Antibody variants against GroES

The antibody Fv described here covers a patch of the bacterial co-chaperonin GroES made up of a charged loop, a second loop bearing serines and a tyrosine, and neighbouring strands with nonpolar side chains. All structures and binding effects here are computed, and none has been measured.

Target sequence: MSVRPLHNKILVERDEAEGRTESGIYLPESSKDRPKTGTIKAVGDGSLNTETGERIPLTVKAGDRVIFSSYAGTEIKLDGEELLIMSEDDILAIID

Starting design: VH: EVQLVESGGGLVQPGGSLKLSCAASGFTFSDYDINWVRQAPGKGLEWVARIDDKLTFYDTYYADSVKDRFTISRDDSKNTAYLQMNNLKTEDTAVYYCARDDGATDTAFAYWGQGTLVTVSS VL: QTVVTQEPSLTVSPGGTVTLTCGSSTGAGAGGYRANWVQQKPGQAPRGLIGSTFRRSSGTPARFSGSLLGGKAALTLSGVQPEDEAEYYCLLASPSSAVFGGGTKLTVL

Predicted starting complex, target first:
């Protein structure tokens, strides 16, 4: 199953937490569990300008590795993968 | 293990200034957002300010009630966050807490300091 | 101006079940907010119980659970203990702001 973000929304796969293994060993409370970095899996077609009817294309694209804002996005699960849907406005930087 | 210790509170006259400190230990300080939250005597909690972690560029955010008077900052080399409070008013009288926040996970706001009292009075 | 509304007080018997709610003009989970639940006992610093609307912090007893209920965030206590008598604050947070509710005083009788 695939999800296609609409408008200026993007689908992001969050990076693995530092120290977490394939076996699911949990980090100590003092370690960060869910990083604020990830990889874009899909992007929307752009925001609609309601005055002109034109779409404003996104600056980010699938494959970009990004840093995103605190509290950004909504968690979803697809085929056992934990993903985020967020607005492009929540992206702070592309990691080259 | 995780500890946050506030200091710098005290008695100050209206119009005065104070700088609060939040000394942290037991975790990688630069990986976490830091919030200041206050509680006036007999009242509820009021969020004051947030400073984001190193990865998210140390961006700062303020409640409307303190905007332009308070400045949040941090020094990751000292594991310390600060709240510079200027032009203090009697309504700023409260216990000021710092709290650790990662902005996205189940540990958000799990750890608080014990607070430092600021009294703004003539 | 986002206003976060909580019940001012609730009473529950030991062993009972109670649900605290947290609502705003923009709705919890809608409009980009995530809910956190914070407990404060008299004379003590607050502590976080629930983050990201649903997630129990380490050390939070299993009798506490977070959920969404009709556009509001909810904190449910099942099998309430006398030590749960406290004030419970909801915090609704977004990338640029955070707002506490007024708090719910929970009395265990």
């Amino acid at each position: 199953m695939s999800v296609r973000p609409l408008h200026n929304k993007i689908l992001v796969e969050r990076d693995e937490a530092e120290g977490r293994t394939e076996s699911g060993i949990y980090l100590p409370e003092s370690s960060k569990d869910r990083p604020k970095t990830g990889t874009i899996k899909a992007v929307g077609d752009g925001s609609l300008n309601t005055e002109t009817g034109e779409r404003i294309p996104l600056t980010v694209k699938a494959g970009d590795r990004v840093i995103f804002s605190s509290y950004a996005g909504t968690e979803i699960k697809l085929d056992g993968e934990e993903l985020l849907i967020m607005s492009e406005d929540d992206i702070l930087a592309i990691i080259d | 293990e995780v500890q946050l210790v506030e200091s710098g509170g005290g008695l100050v006259q209206p119009g005065g200034s104070l700088k609060l400190s939040c000394a942290a230990s037991g975790f990688t300080f630069s990986d976490y957002d830091i919030n200041w939250v206050r509680q006036a005597p007999g009242k509820g909690l009021e969020w004051v300010a947030r400073i984001d972690d190193k990865l998210t560029f140390y961006d700062t955010y303020y409640a409307d009630s303190v905007k332009d008077r308070f400045t949040i900052s941090r020094d990751d080399s000292k594991n310390t966050a600060y709240l510079q409070m200027n032009n203090l008013k009697t309504e700023d009288t409260a216990v000021y807490y710092c709290a650790r926040d990662d902005g996205a996970t189940d540990t958000a706001f799990a750890y608080w300091g014990q607070g430092t009292l600021v009294t703004v009075s003539s | 101006q986002t206003v976060v509304t909580q019940e001012p007080s609730l009473t529950v018997s030991p062993g009972g079940t109670v649900t605290l709610t947290c609502g705003s003009s923009t709705g919890a989970g809608a409009g980009g907010y995530r809910a956190n639940w914070v407990q404060q006992k008299p004379g003590q610093a607050p502590r976080g119980l629930i983050g990201s609307t649903f997630r129990r912090s380490s050390g939070t007893p299993a009798r506490f659970s977070g959920s969404l209920l009709g556009g509001k965030a909810a904190l449910t206590l099942s099998g309430v203990q006398p030590e749960d008598e406290a004030e419970y604050y909801c915090l609704l947070a977004s990338p640029s702001s955070a707002v506490f509710g007024g708090g719910t005083k929970l009395t265990v009788l």

Antibody residues are marked HC (heavy chain) or LC (light chain), and unmarked residues belong to the target. Numbering runs sequentially along each chain rather than following an antibody scheme. Each variant is made from the current lead, the best design so far, and compared with it.

Problem: HC D52, in CDR-H2, only grazes target S70. What does HC D52F do?

Solution: Predicted affinity is lower, so the starting design remains the current lead. The variant cannot be placed reliably on the target, and the slight original contact does not explain the loss.

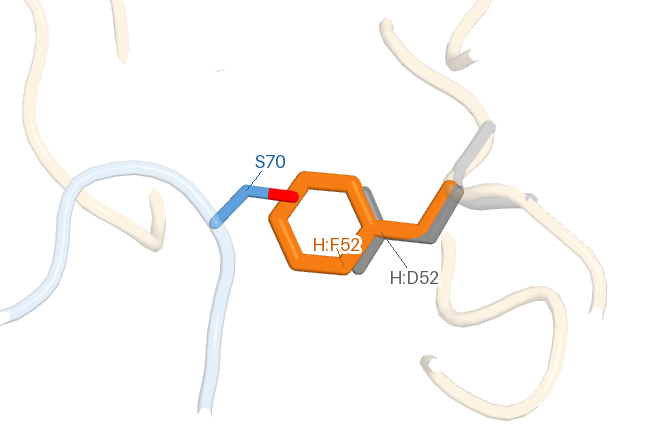
HC D52F is overlaid on the earlier pose near S70, with the old side chain gray, the new one orange and target residues blue. The close-ups each come from a single predicted structure, whose polar contacts are dashed; only those that persist from model to model count as bonds in the text.

Problem: HC Y32, in CDR-H1, rests against target K32. How does HC Y32K compare?

Solution: Predicted affinity is about the same, and the mutation is not kept. The pose shifts, and the lysine forms a salt bridge with target D33, perhaps trading one contact for another of similar worth.

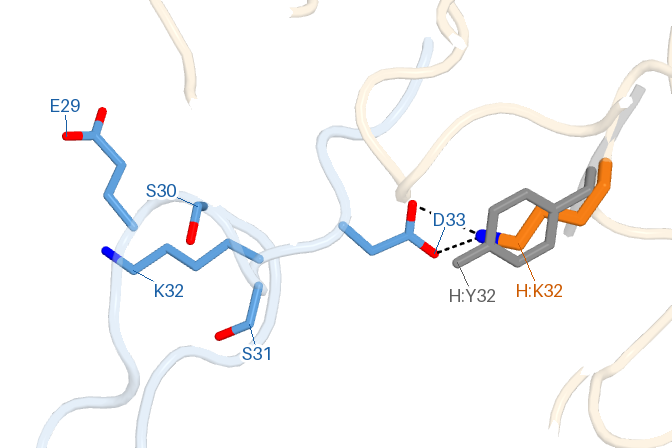
HC Y32K is shown with the target stretch from E29 to D33.

Problem: HC T56, in CDR-H2, hydrogen-bonds to K36 and lies against K36 and L92. HC D101, in CDR-H3, touches and hydrogen-bonds to Y71. What follows from HC T56Y/D101F?

Solution: The pair lowers predicted affinity and yields no dependable pose. Bulky rings may disrupt the hydrogen bonds of the smaller residues, though neither mutation can be singled out.

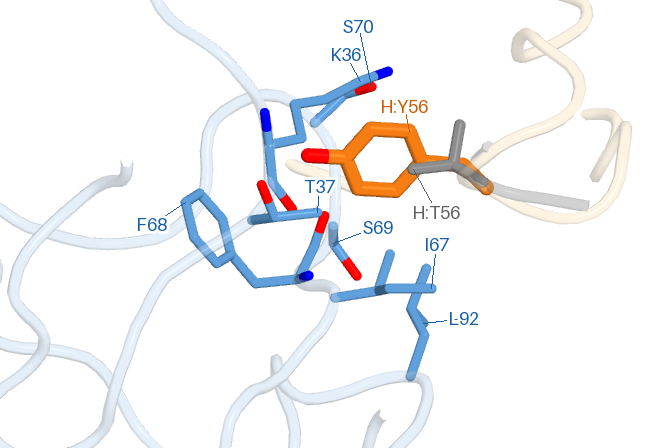
HC T56Y is overlaid on the earlier pose near target K36, I67 and L92.

Problem: HC F109, in CDR-H3, makes only glancing contact with Y71. Does HC F109L matter?

Solution: Predicted affinity is essentially unchanged, and the current lead stays. The leucine has no lasting target contact, while HC T105 comes to rest on target D33. The original ring probably adds little to the interface.

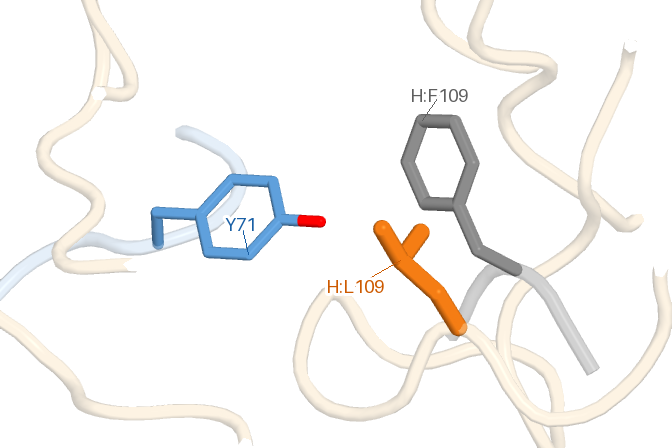
HC F109L is shown with target Y71.

Problem: HC D52 still sits just within reach of S70. What happens with HC D52Q?

Solution: Predicted affinity is higher, and this variant becomes the current lead. The glutamine hydrogen-bonds to S69 and S70 and fits against S70, while HC A104 gains contact with target R34. A longer, neutral side chain that both donates and accepts hydrogen bonds seems to reach these serines better than aspartate does.

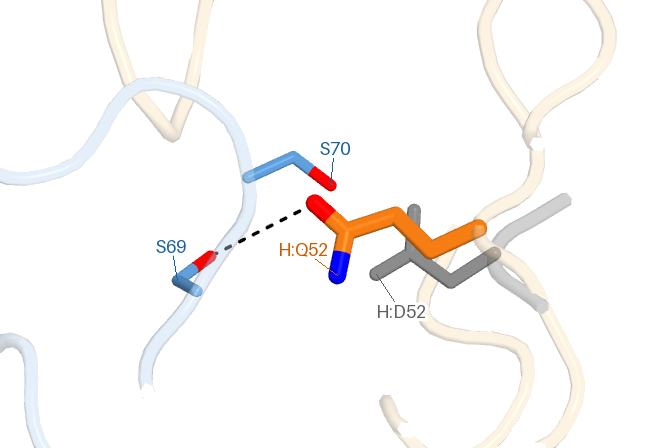
HC D52Q appears beside target S69 and S70.

Problem: In the current lead, HC F57 of CDR-H2 lies on L92 and A93, and LC S52 of CDR-L2 hydrogen-bonds to E75. How does HC F57L/LC S52N fare?

Solution: It has lower predicted affinity. The asparagine keeps the bond to E75, but the leucine makes no stable target contact. Lost nonpolar packing is the likelier cause, although the mutations are not tested separately.

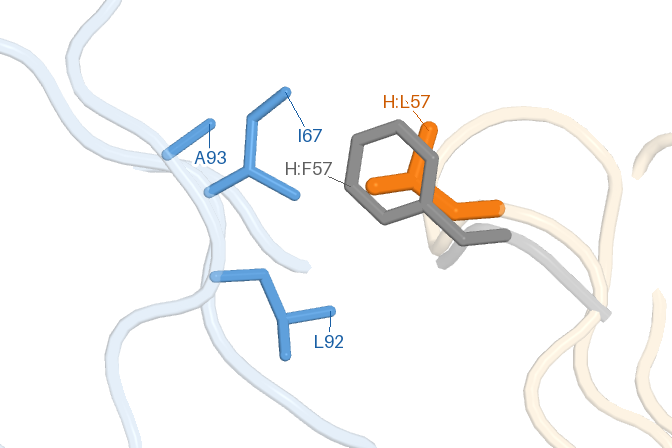
HC F57L is shown with target I67, L92 and A93.

Problem: HC F57W puts a larger aromatic ring in place of the one on L92 and A93. What is the effect?

Solution: Predicted affinity is far lower, and no reliable binding pose emerges. Being aromatic is evidently not enough here, and the patch may suit the particular size and shape of phenylalanine.

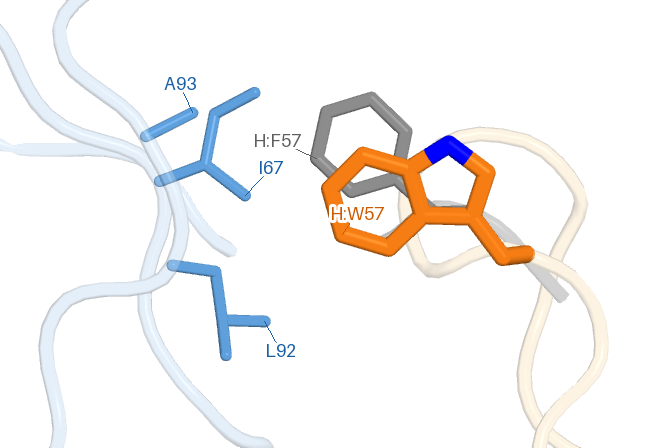
HC F57W appears with target I67, L92 and A93.

Problem: HC D106, in CDR-H3, touches target R34 and sits near the like charge of target D33. LC R34, in CDR-L1, lies against Y71, hydrogen-bonds to the backbone of A72 and G73, and forms a salt bridge with E75, though it is close to positive R14. LC S52 also bonds to E75. What comes of HC D106N/LC R34K/LC S52R?

Solution: The result is lower predicted affinity. HC N106 touches target D33, and LC K34 only brushes Y71. LC R52 forms salt bridges with E75 and E82 but approaches target R14 and R34, while HC Q52 loses its bond to S69 and its packing on S70. The new salt bridges apparently cannot offset the repulsion and lost contacts.

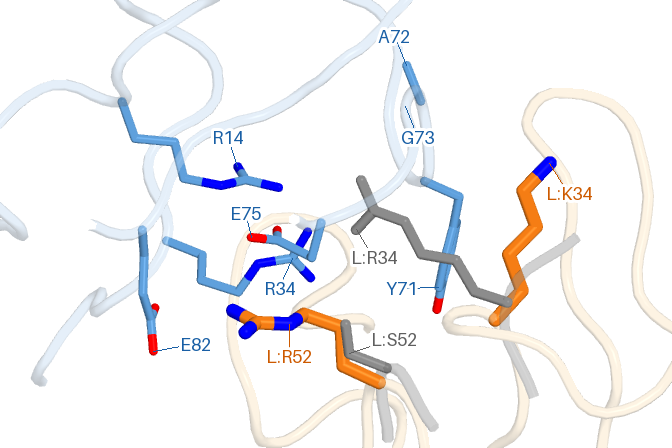
LC R34K/S52R is shown among target R14, R34, Y71, E75 and E82.

Problem: HC F57 covers L92 and A93, while nearby HC D59 scarcely reaches L92. What does HC F57V/D59E do?

Solution: Predicted affinity is much lower, and the pose is too uncertain to read contacts from. Valine is probably too short to replace the ring, though the glutamate may also contribute.

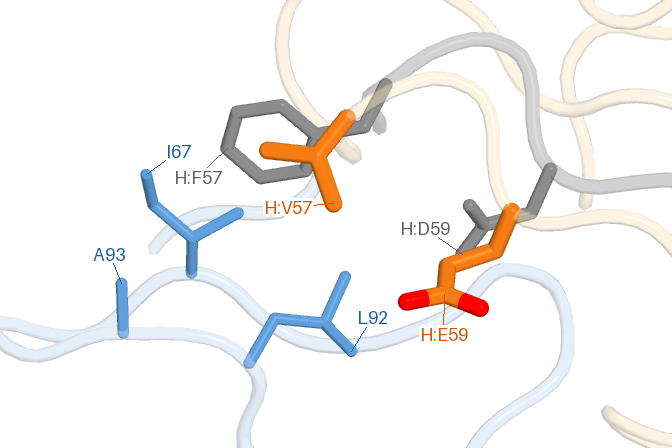
HC F57V/D59E appears with target I67, L92 and A93.

Problem: In CDR-H3, HC G103 shares a backbone hydrogen bond with Y71, and HC A108 grazes the same tyrosine. LC A30, in CDR-L1, has no consistent target contact. How does HC G103D/HC A108P/LC A30I compare?

Solution: Predicted affinity is higher, and all three mutations pass into the current lead. HC D103 forms a salt bridge with target K32, HC P108 settles against Y71, and LC I30 still has no consistent contact. Packing is lost between HC Q52 and S70, HC D101 and Y71, and HC A104 and target R34. The charge pairing and proline contact plausibly outweigh those losses, but no single mutation can be credited.

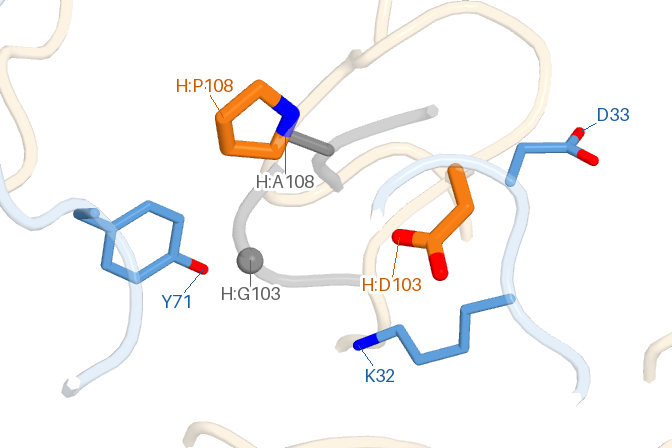
HC G103D/A108P is shown with target K32, D33 and Y71, with the old binder overlaid on the new pose.

Problem: HC F57 now contacts I67, L92 and A93, HC D103 pairs with target K32, and LC A93 of CDR-L3 touches Y71. What follows from HC F57I/HC D103L/LC A93S?

Solution: This variant has far lower predicted affinity and no trustworthy pose. It removes a ring, removes a charge and makes a nonpolar contact polar, any of which could be costly.

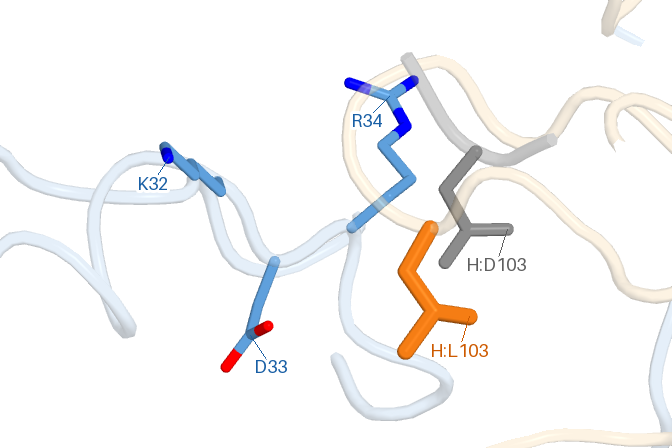
HC D103L appears beside target K32, D33 and R34.

Problem: HC Q52 hydrogen-bonds to S69, and LC A93 sits against Y71. What happens with HC Q52F/LC A93V?

Solution: Predicted affinity is higher, making this the current lead. HC F52 lies across S69 and S70, and LC V93 keeps the Y71 contact. Packing is gained between HC D101 and Y71, HC D103 and target R34, and LC P95 and S69, while LC R34 is no longer close to R14. Because phenylalanine at HC 52 lowers predicted affinity in the starting design, its value may depend on the surrounding mutations, or the valine may supply the gain.

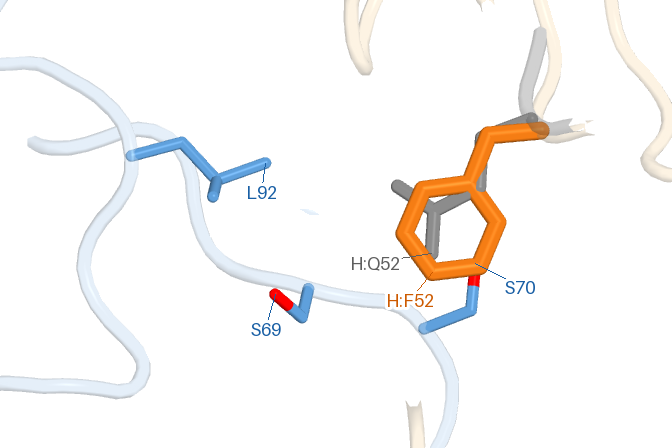
HC Q52F is shown with target S69, S70 and L92.

Problem: HC T56 retains its hydrogen bond to K36 and its contacts with K36 and L92. How does HC T56I fare?

Solution: Predicted affinity is far lower, with no well-defined pose. Isoleucine is branched like threonine but is larger and lacks the hydroxyl, suggesting that this site needs the hydrogen bond, the small size or both.

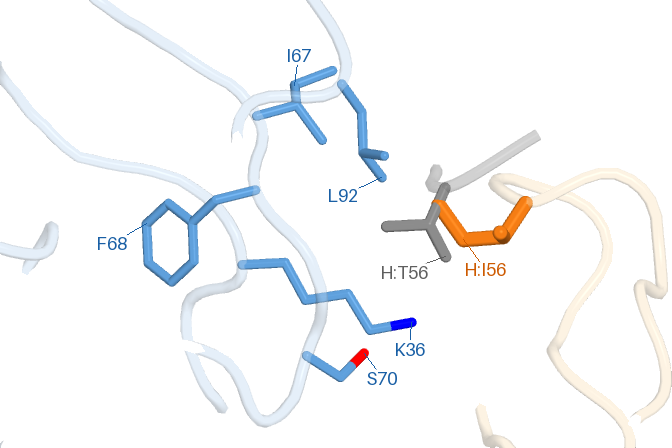
HC T56I appears among target K36, I67, S70 and L92.

Problem: HC T56 bonds to K36, HC D101 bonds to Y71, and HC D103 now lies along target K32, D33 and R34. What does HC T56P/D101P/D103I do?

Solution: It gives much lower predicted affinity. In a shifted pose, HC P56 loses regular target contact, HC P101 only skims target R34 and Y71, and HC I103 touches target E29, D33 and R34. HC D33 exchanges its bonds to K36 and S70 for bonds to target R34 and Y71, and HC D31 loses its backbone hydrogen bond to target K32. The prolines remove polar side chains and may also distort their loops.

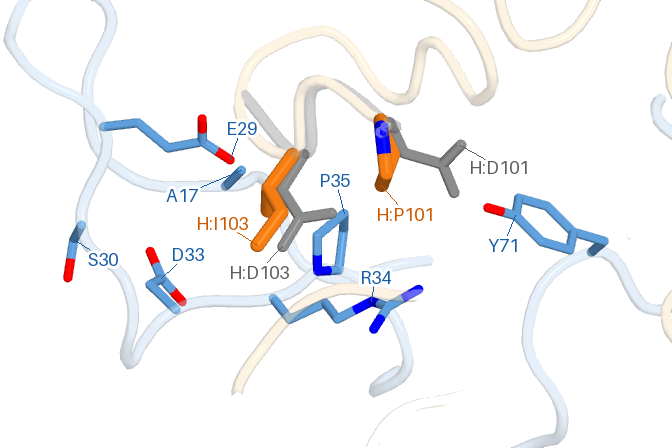
HC D101P/D103I is shown near target E29, D33, R34 and Y71, with the old binder overlaid on the new pose.

Problem: HC D103 rests on the charged loop, LC R55 of CDR-L2 sits near the like charge of target R34, and LC P95 of CDR-L3 fits against S69, Y71 and A72. What comes of HC D103Q/LC R55Y/LC P95F?

Solution: Predicted affinity is far lower, and the complex cannot be modelled with confidence. Any relief of repulsion seems outweighed, possibly by putting a bulky ring where the compact proline fits.

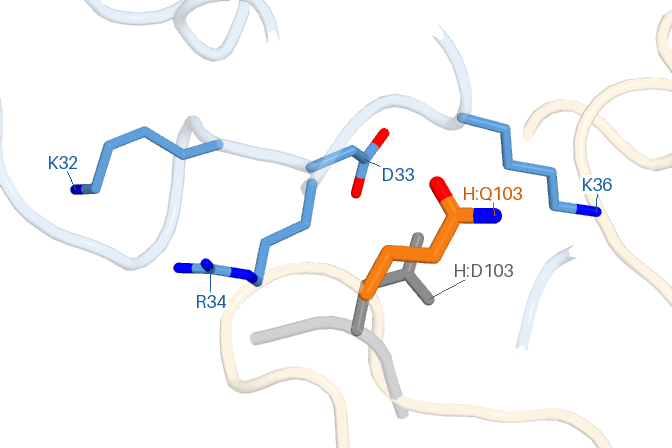
HC D103Q appears with target K32, D33, R34 and K36.

Problem: HC L55, in CDR-H2, nestles against T37 and I67. What is the effect of HC L55F?

Solution: This mutation alone makes predicted affinity far lower and leaves the pose unresolved. Both residues are nonpolar, so the larger, flat ring probably fits these strands poorly.

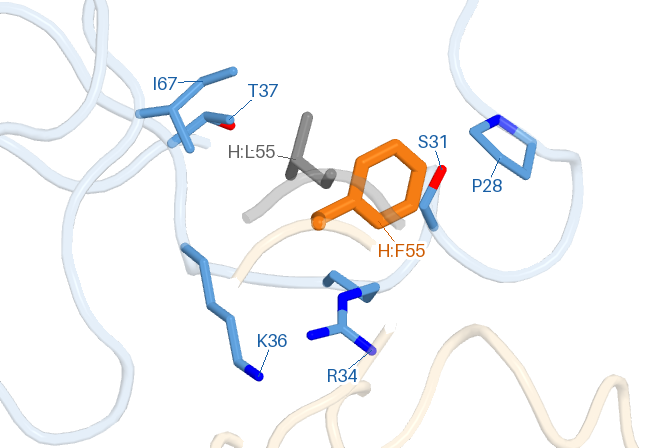
HC L55F is shown near target R34, K36, T37 and I67.

Problem: HC D103 contacts target K32, D33 and R34, while its neighbour HC A104 hardly meets target D33. How does HC D103G/A104Y compare?

Solution: Predicted affinity is lower. The glycine makes backbone hydrogen bonds with target D33 and R34, and the tyrosine lies against target Y26 and D33. LC R34 gains packing on Y71 but again nears R14, and HC D101 loses its packing on Y71. These indirect changes may cancel the value of the new contacts.

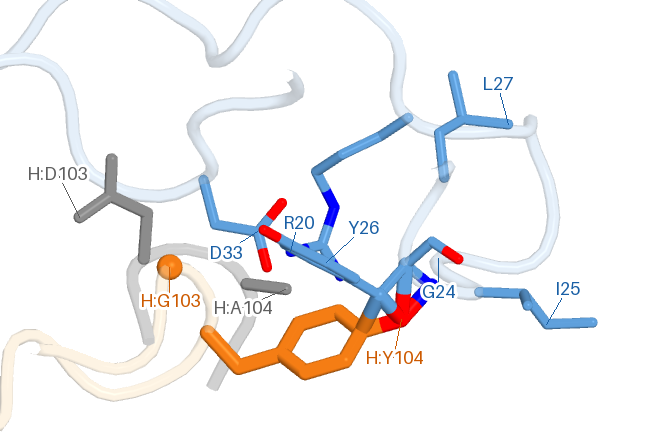
HC D103G/A104Y is shown near target Y26 and D33, with the old binder overlaid on the new pose.

The best design overall carries HC D52F/G103D/A108P and LC A30I/A93V. Its predicted affinity is far higher than that of the starting design, and its interface is modelled with moderate confidence.

Final design: VH: EVQLVESGGGLVQPGGSLKLSCAASGFTFSDYDINWVRQAPGKGLEWVARIFDKLTFYDTYYADSVKDRFTISRDDSKNTAYLQMNNLKTEDTAVYYCARDDDATDTPFAYWGQGTLVTVSS VL: QTVVTQEPSLTVSPGGTVTLTCGSSTGAGIGGYRANWVQQKPGQAPRGLIGSTFRRSSGTPARFSGSLLGGKAALTLSGVQPEDEAEYYCLLVSPSSAVFGGGTKLTVL

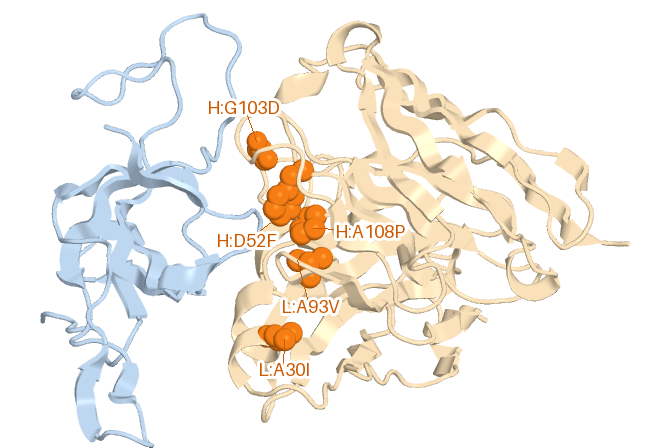
The final complex is shown with the target pale blue, the binder pale orange and the side chains that differ from the start as orange spheres.

On the target's strands, the predictions favor a closely fitted CDR-H2: leucine at HC 55 against T37 and I67, a small, hydrogen-bonding threonine at HC 56 by K36 and L92, and phenylalanine at HC 57 over I67, L92 and A93. Along the charged loop they favor acidic partners, with HC D33, HC D53 and HC D106 forming salt bridges among target K32, R34 and K36, and HC D103 packed alongside.

Around Y71, the favored design places compact nonpolar residues at HC P108, LC V93 and LC P95, supported by hydrogen bonds from HC D101 and LC R34. HC 52 does best with a side chain that reaches S69 and S70, either glutamine or, together with the other retained mutations, phenylalanine. The predictions argue against enlarging HC 55 through HC 57, shrinking HC F57, removing the hydroxyl of HC T56, or adding positive charge near target R14 and R34 at the expense of existing contacts.